Side-chain changes in a minibinder against sarcosine oxidase subunit gamma

The site on sarcosine oxidase subunit gamma from Tropicimonas posed a mixed chemical problem. Its loops displayed nonpolar proline, valine and phenylalanine side chains, close to several arginines and exposed backbone groups. A binder had to cover the greasy patches while accommodating the charged and polar groups around them.

Target sequence: MSDAARVTAVASGAPAAQVDCLPIQGMITLRGQPTEVAEAIRAATGCGLPEQRGIVFEGERGVAWMSPDEWLLLMPQEMVSECLATLAGELSSSHHLAVEVSDARAMFRISGTGAREALARVCPVDLSPATFAAGEIRRTRLAQVPAAFWIGADGAFRLVCFRSVARYAQDVLENAASGAPVGFFPEG

Starting binder, a helical design of 67 residues: DEEIEEAIRIVKRLHRRLLRELQKRYDETGGNYDSVFDSPLFRAVMAAARLVFALKRELARRRRAAR

Here is the predicted structure of the unmutated complex.
Amino acid sequence: MSDAARVTAVASGAPAAQVDCLPIQGMITLRGQPTEVAEAIRAATGCGLPEQRGIVFEGERGVAWMSPDEWLLLMPQEMVSECLATLAGELSSSHHLAVEVSDARAMFRISGTGAREALARVCPVDLSPATFAAGEIRRTRLAQVPAAFWIGADGAFRLVCFRSVARYAQDVLENAASGAPVGFFPEG
Amino acid sequence: DEEIEEAIRIVKRLHRRLLRELQKRYDETGGNYDSVFDSPLFRAVMAAARLVFALKRELARRRRAAR
């Protein structure tokens, strides 16, 4: 062979995505009217009210839009009691529901260059970078179970589901992550 | 190979259109999870995605074998 052998595209023999089940994360479900909860959310988290299908963070604390009258507040578990007390004080005169759901949810971290493609295998969401980026959340189905996901500060996906289906969700995610990349997205 | 490439383009375009419609229905229902994700549209979205993945995998296999 007179020319150097053309380097073939490296076939991935190792998983292009890694799935980790995270320790319990501090989470509060907050329901109420947007105009009434915005100040309480800022007091408890430092965050403004996110846009529809948005998620915002200030340091370790965040707020995800779940529906027109429902938000998921995210924080280190040791801060949950303080945040609940703040919400109760701010919303004492307003109709609301604030409930800790930390133990009722499981959270996964999906990382690696194949993470978008892995999620696209099992979620009916347009995961192209032009359509889904940091600052956005999607409530969807992870195969057969409800789930929501977003991109965390480290660039990896975070996915939340009910604790009762955590084993199923982990199996689905790991199976999707083990598939060889096919270049589903033009940009990666 | 050319037929597979054309099929990928067609199905991927369809898949993106179906995804857009699925998202629109989700937004219109205020996030009504079950009415969106227990529908023929949802099944079509997932089937189209699976087909694109399978075709791209087969095309890659053929190109490796042809070298």

All structures and binding outcomes here came from computation, and none from experiment. Each trial altered the best design so far, called the reference, and was compared with it.

1. With Leu19Met in place, the reference was predicted to remain by far the better binder. In the binder's first helix, Leu19 had rested against the target loop residues Pro124, Val125 and Asp126. The variant could not be placed reliably on the target, so its contacts were unknown. A branched leucine may have fitted this loop better than a longer, more flexible methionine.

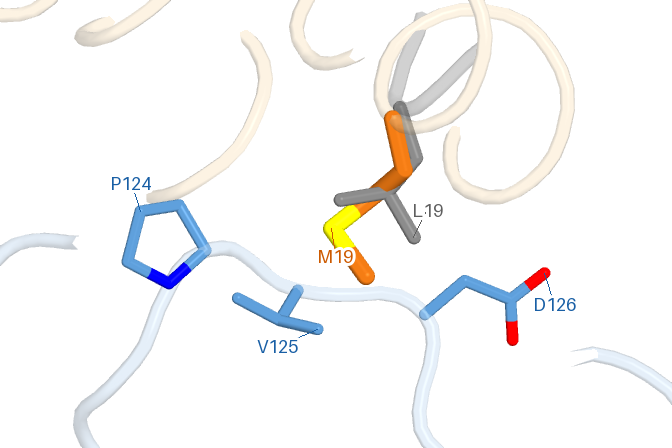
Leu19Met beside target Pro124, Val125 and Asp126, with the old side chain gray, the new one orange and target residues blue. Here and below, any dashes link polar atoms that lie close in one sampled model; the text follows the consensus of the predictions, so the two can differ.

2. Making Phe37Tyr + Phe53Arg was expected to compromise binding severely. Phe37, in the binder's second helix, had contacted target Pro124, Thr140 and Arg141. Phe53, in the third, had covered target Glu117, Ala120, Arg121, Val182 and Phe184. No trustworthy complex emerged for the variant. Both changes added polarity at packed positions, but their effects could not be separated.

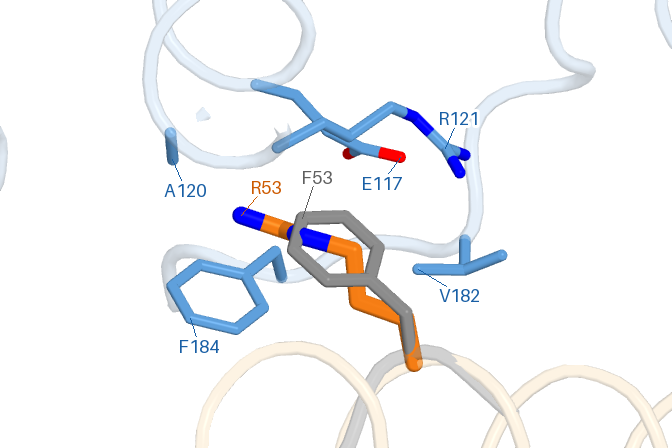
Phe53Arg, with the variant laid onto the earlier design's pose, near target Glu117, Ala120, Arg121, Val182 and Phe184.

3. Against the reference, Asp27Ser + Tyr33Asn lost on predicted binding. Asp27, in the first helix, had formed a salt bridge with target Arg53, whereas serine only grazed Gln52 and Arg53. Tyr33, in the second, had hydrogen-bonded to the backbone of target Thr140 and lain against Thr140, Arg141 and Pro146; asparagine held no lasting contact. Binder Phe37 also lost its backbone hydrogen bond to target Arg141. Either shortened side chain could have caused the decline.

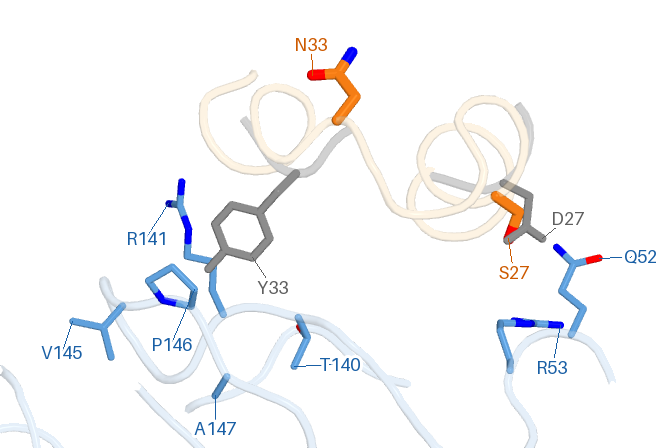
Asp27Ser + Tyr33Asn, shown with target residues including Gln52, Arg53, Thr140, Arg141 and Pro146.

4. For the binder carrying Ala49Val + Arg57Gln, modelled association was favored over the reference, and both changes were carried forward. In the third helix, Ala49 had made no persistent contact, while valine reached target Phe184. Arg57 had stood near the like charge of target Arg121, while neutral glutamine leaned on target Val182. Added packing and relief of repulsion were both plausible causes, and neither was isolated.

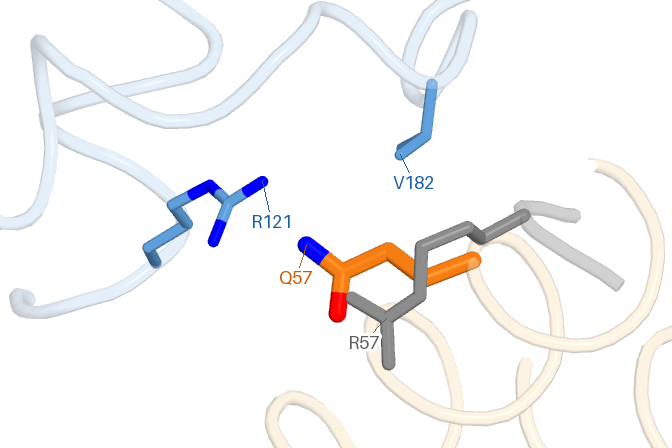
Arg57Gln beside target Arg121 and Val182.

5. Assessed for binding, the Tyr26Gln variant was predicted to hold the target more strongly and became the reference. Tyr26, in the first helix, had only brushed target Met66 and Arg139; glutamine hydrogen-bonded to the Arg139 backbone. Binder Tyr33 traded packing against target Arg141 and Pro146 for packing against Arg139 and a hydrogen bond to the Met66 backbone. Binder Asp34 gained a salt bridge with target Arg141. A flexible amide apparently suited this exposed strand backbone better than a bulky ring.

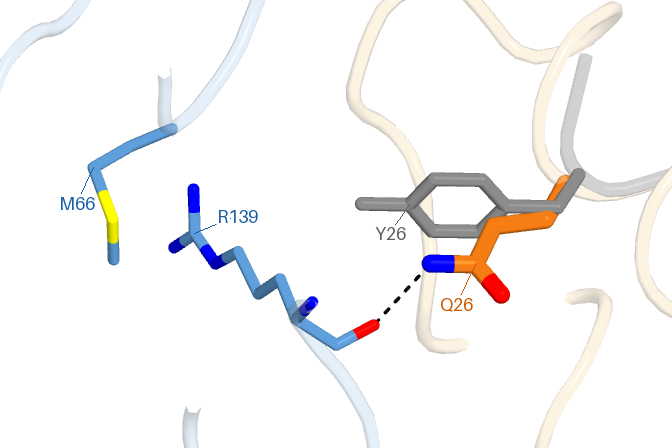
Tyr26Gln beside target Met66 and Arg139.

6. Once Ala48Thr was introduced, the reference was computed to be much the better binder. Neither residue at this third-helix position kept in touch with the target, so the contacts did not explain the loss. Threonine, being branched at its beta carbon, is less comfortable in a helix than alanine and may have disturbed the binder's own fold.

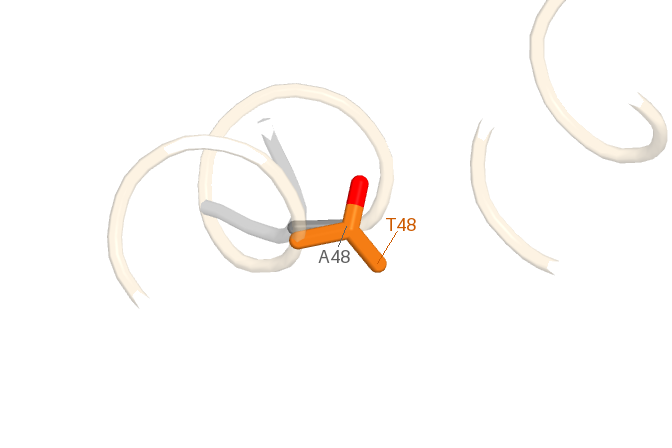
Ala48Thr, with no target residue close enough to be drawn.

7. Making Lys56Leu was expected to improve binding, and the change was kept. In the reference, Lys56 of the third helix had packed only against target Val182, whereas leucine touched both Val182 and Phe184. An uncharged, branched side chain probably covered this nonpolar loop better, with no amino group to keep hydrated.

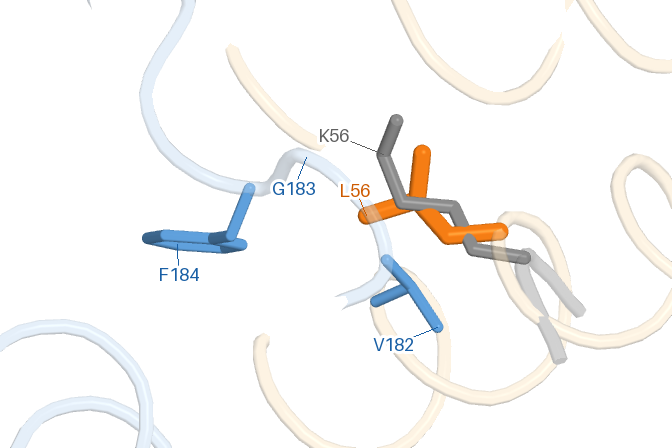
Lys56Leu beside target Val182, Gly183 and Phe184.

8. Against the reference, Gln57Glu roughly tied on predicted binding and was not adopted. Glutamine by now only skimmed target Val182, while glutamate formed a salt bridge with target Arg121. The new ion pair brought no clear benefit, perhaps because its attraction was offset by the cost of taking water away from both charges.

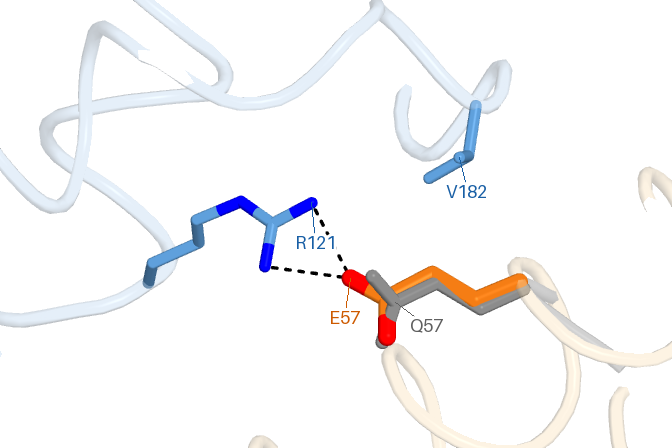
Gln57Glu beside target Arg121 and Val182.

9. For the binder carrying Phe53Arg alone, computed association was disfavored relative to the reference. The ring had spanned target Glu117, Arg121, Val182 and Phe184, but arginine retained only Val182. Binder Val52 and Leu56 lost touch with target Phe184, although binder His15 gained it. Binder Lys12 switched its hydrogen bonding from the backbone of target Phe184 to those of Val182 and Gly183. These replacements apparently failed to make up for the lost packing.

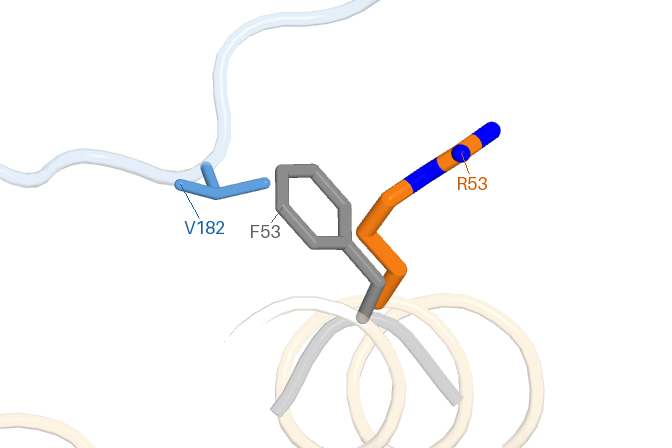
Phe53Arg near target Val182, with the old binder laid onto the new pose.

10. When Val49Lys + Gln57Glu was assessed, the variant was predicted to bind about as strongly as the reference, which stayed. In place of valine's contact with target Phe184, lysine lay along target Ala120 and Arg121 and hydrogen-bonded to the backbones of Ala120 and Cys123. Glu57 again paired with target Arg121. Binder Phe53 picked up target Ala120, while binder Met46 lost target Val122. Gains and losses seemed to balance.

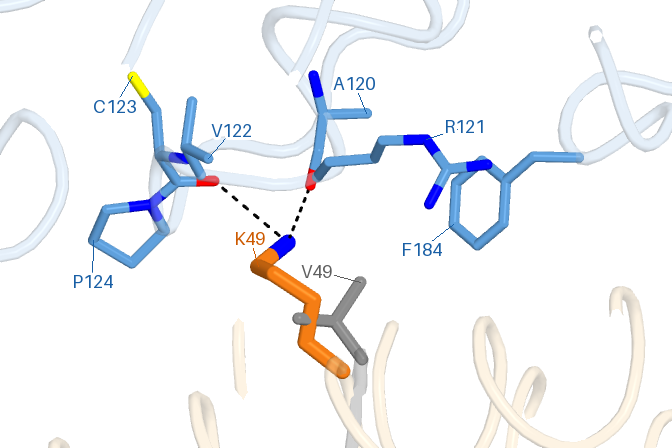
Val49Lys beside the target stretch from Ala120 to Pro124 and target Phe184.

11. With Phe37Met in place, the reference was predicted to stay the better binder. Methionine preserved the packing against target Pro124 and Arg141 and the backbone hydrogen bond to Arg141, but missed target Thr140. Binder Tyr33 also lost its hydrogen bond to the backbone of target Met66. The broad, rigid ring probably filled this space more fully and may have steadied the second helix.

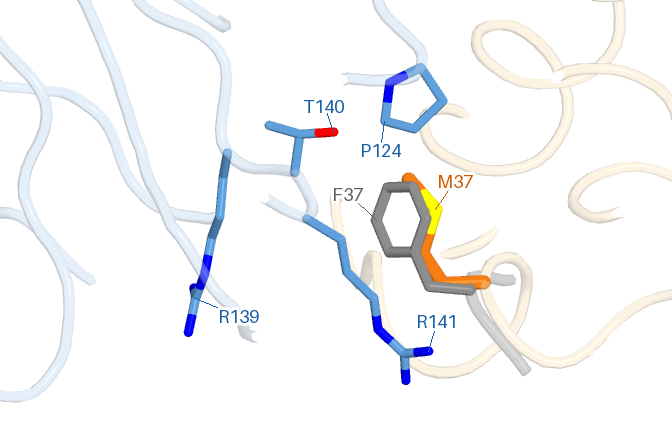
Phe37Met beside target Pro124, Arg139, Thr140 and Arg141.

12. Making Phe53Leu was expected to weaken binding greatly. Leucine retained target Phe184 but gave up Glu117, Arg121 and Val182, and the binder shifted on the target. Binder Arg50 gained hydrogen bonds to the backbones of target Ala120 and Arg121. However, binder Lys12 and Tyr33 lost theirs to target Phe184 and Met66, respectively, and binder Phe42 left target Pro124. Nonpolar character alone appeared insufficient at position 53.

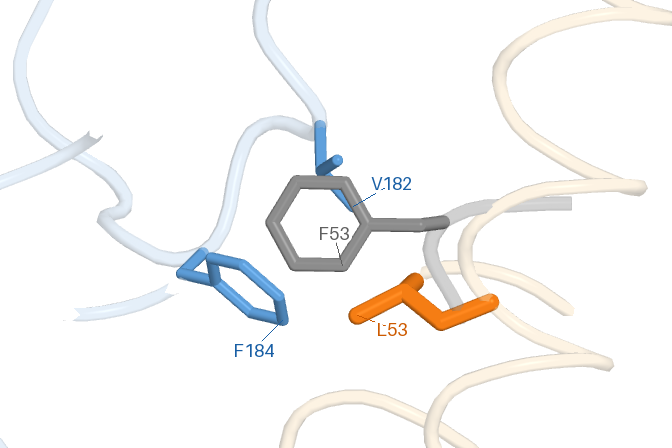
Phe53Leu near target Val182 and Phe184, with the old binder laid onto the new pose.

13. Against the reference, Phe53Asn lost heavily on modelled binding. Of the ring's target partners, asparagine kept only Arg121. A short, polar amide presumably could neither span the gap between the target's helix and loop nor cover the nonpolar side chains of Val182 and Phe184.

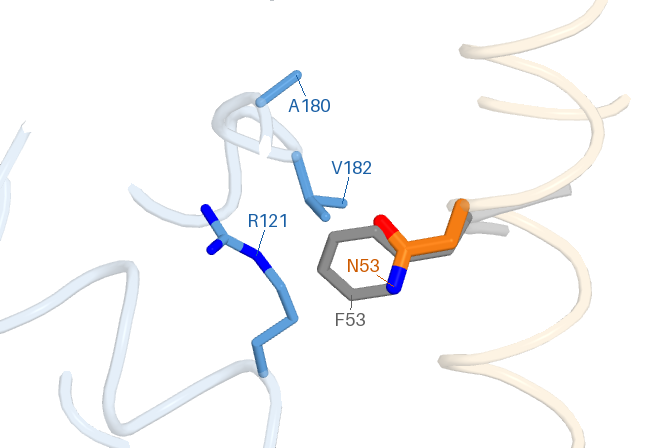
Phe53Asn near target Arg121, Ala180 and Val182, with the old binder laid onto the new pose.

14. For the binder carrying Val49Gln, predicted association was about on par with the reference, and valine was retained. Glutamine exchanged the contact with target Phe184 for hydrogen bonds to the backbones of target Ala120, Arg121 and Cys123. As in trial 10, binder Phe53 gained target Ala120 and binder Met46 lost target Val122. Position 49 seemed able to use nonpolar packing or backbone hydrogen bonding to similar effect.

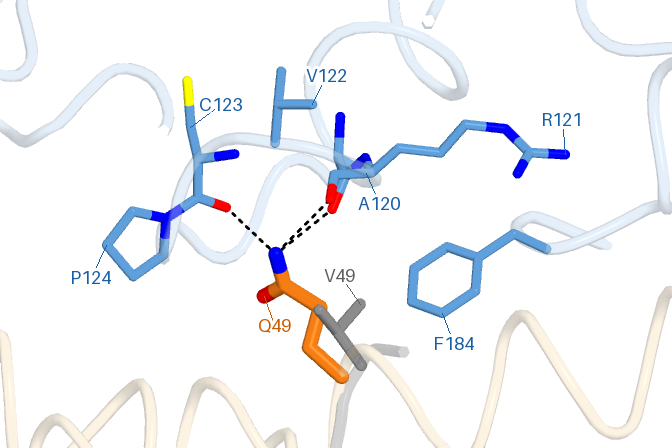
Val49Gln beside the target stretch from Ala120 to Pro124 and target Phe184.

15. On assessment, the Gln57Trp variant was computed to bind about as strongly as the reference and was not taken forward. Tryptophan settled against target Val182, which glutamine had scarcely reached. Together with the glutamate result, this suggested that extra contact at position 57 counted for little.

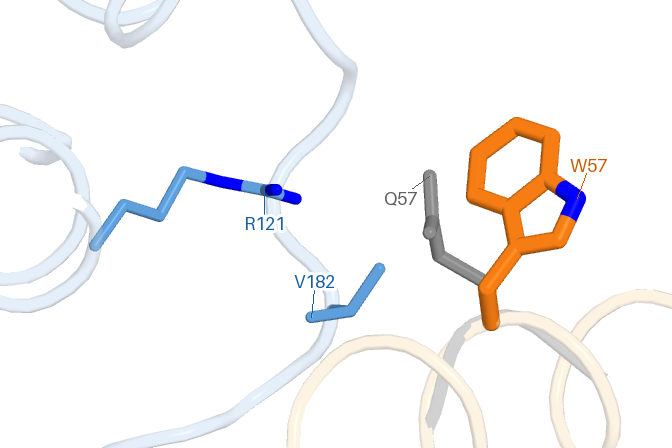
Gln57Trp beside target Arg121 and Val182.

16. Once Phe53Tyr was introduced, the reference was predicted to be the better binder. Tyrosine maintained contact with target Glu117, Arg121 and Val182 but lost Phe184. The added hydroxyl may have needed room or a polar partner, drawing the ring away from the position that phenylalanine occupied.

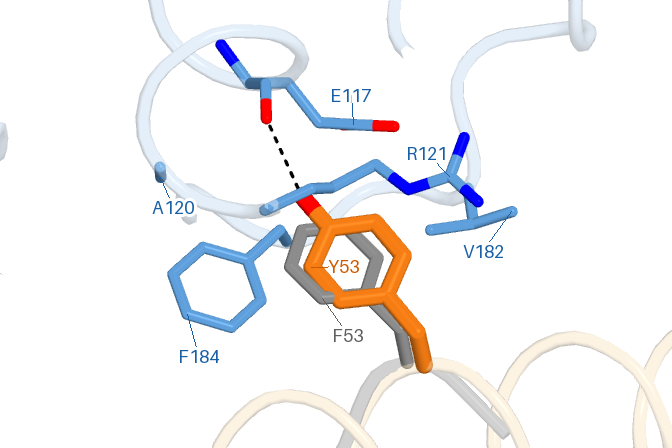
Phe53Tyr beside target Glu117, Ala120, Arg121, Val182 and Phe184.

The best design overall was the reference established in trial 7, carrying Tyr26Gln + Ala49Val + Lys56Leu + Arg57Gln. It was predicted to bind far better than the starting design, and its interface was modelled with confidence.

Final binder sequence: DEEIEEAIRIVKRLHRRLLRELQKRQDETGGNYDSVFDSPLFRAVMAAVRLVFALLQELARRRRAAR

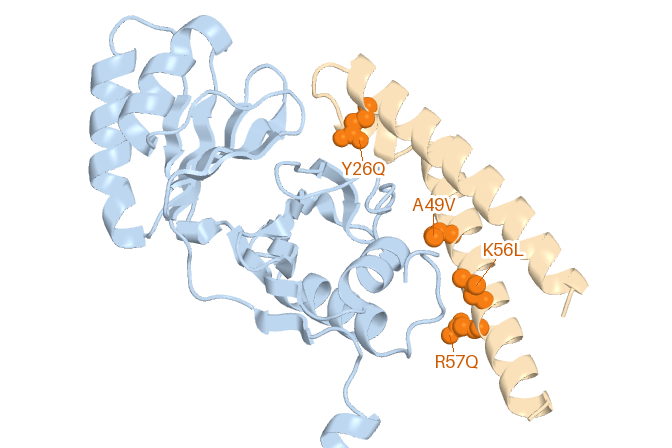
The whole final complex, with the target pale blue, the binder pale orange and the side chains that differ from the start as orange spheres.

The predictions favored a binder that covered two nonpolar patches. Around target Pro124 lay binder Leu19, Leu22, Phe37, Phe42, Val45 and Met46, with leucine preferred to methionine at 19 and phenylalanine preferred to it at 37. The patch formed by target Val182 and Phe184 received binder Val49, Val52, Phe53 and Leu56. There, leucine did better than lysine at 56, and phenylalanine did better than every alternative tried at 53.

Around these patches, the favored design used polar groups to reach the target backbone: binder Gln26 to Arg139, Tyr33 to Met66 and Lys12 to Phe184. Binder Asp27 paired with target Arg53, and binder Asp34 and Asp38 with target Arg141. Of these polar positions, only 26 was tested alone. Binder position 49 accepted valine or a longer hydrogen-bond donor, and position 57 accepted neutral, acidic or aromatic side chains.

The predictions argued against replacing binder Leu19, Phe37 or Phe53 even with the similar residues tried, against shortening Asp27 and Tyr33 together, and against threonine in place of Ala48 despite its lack of target contact. More tentatively, they favored keeping positive charge at binder position 57 away from target Arg121.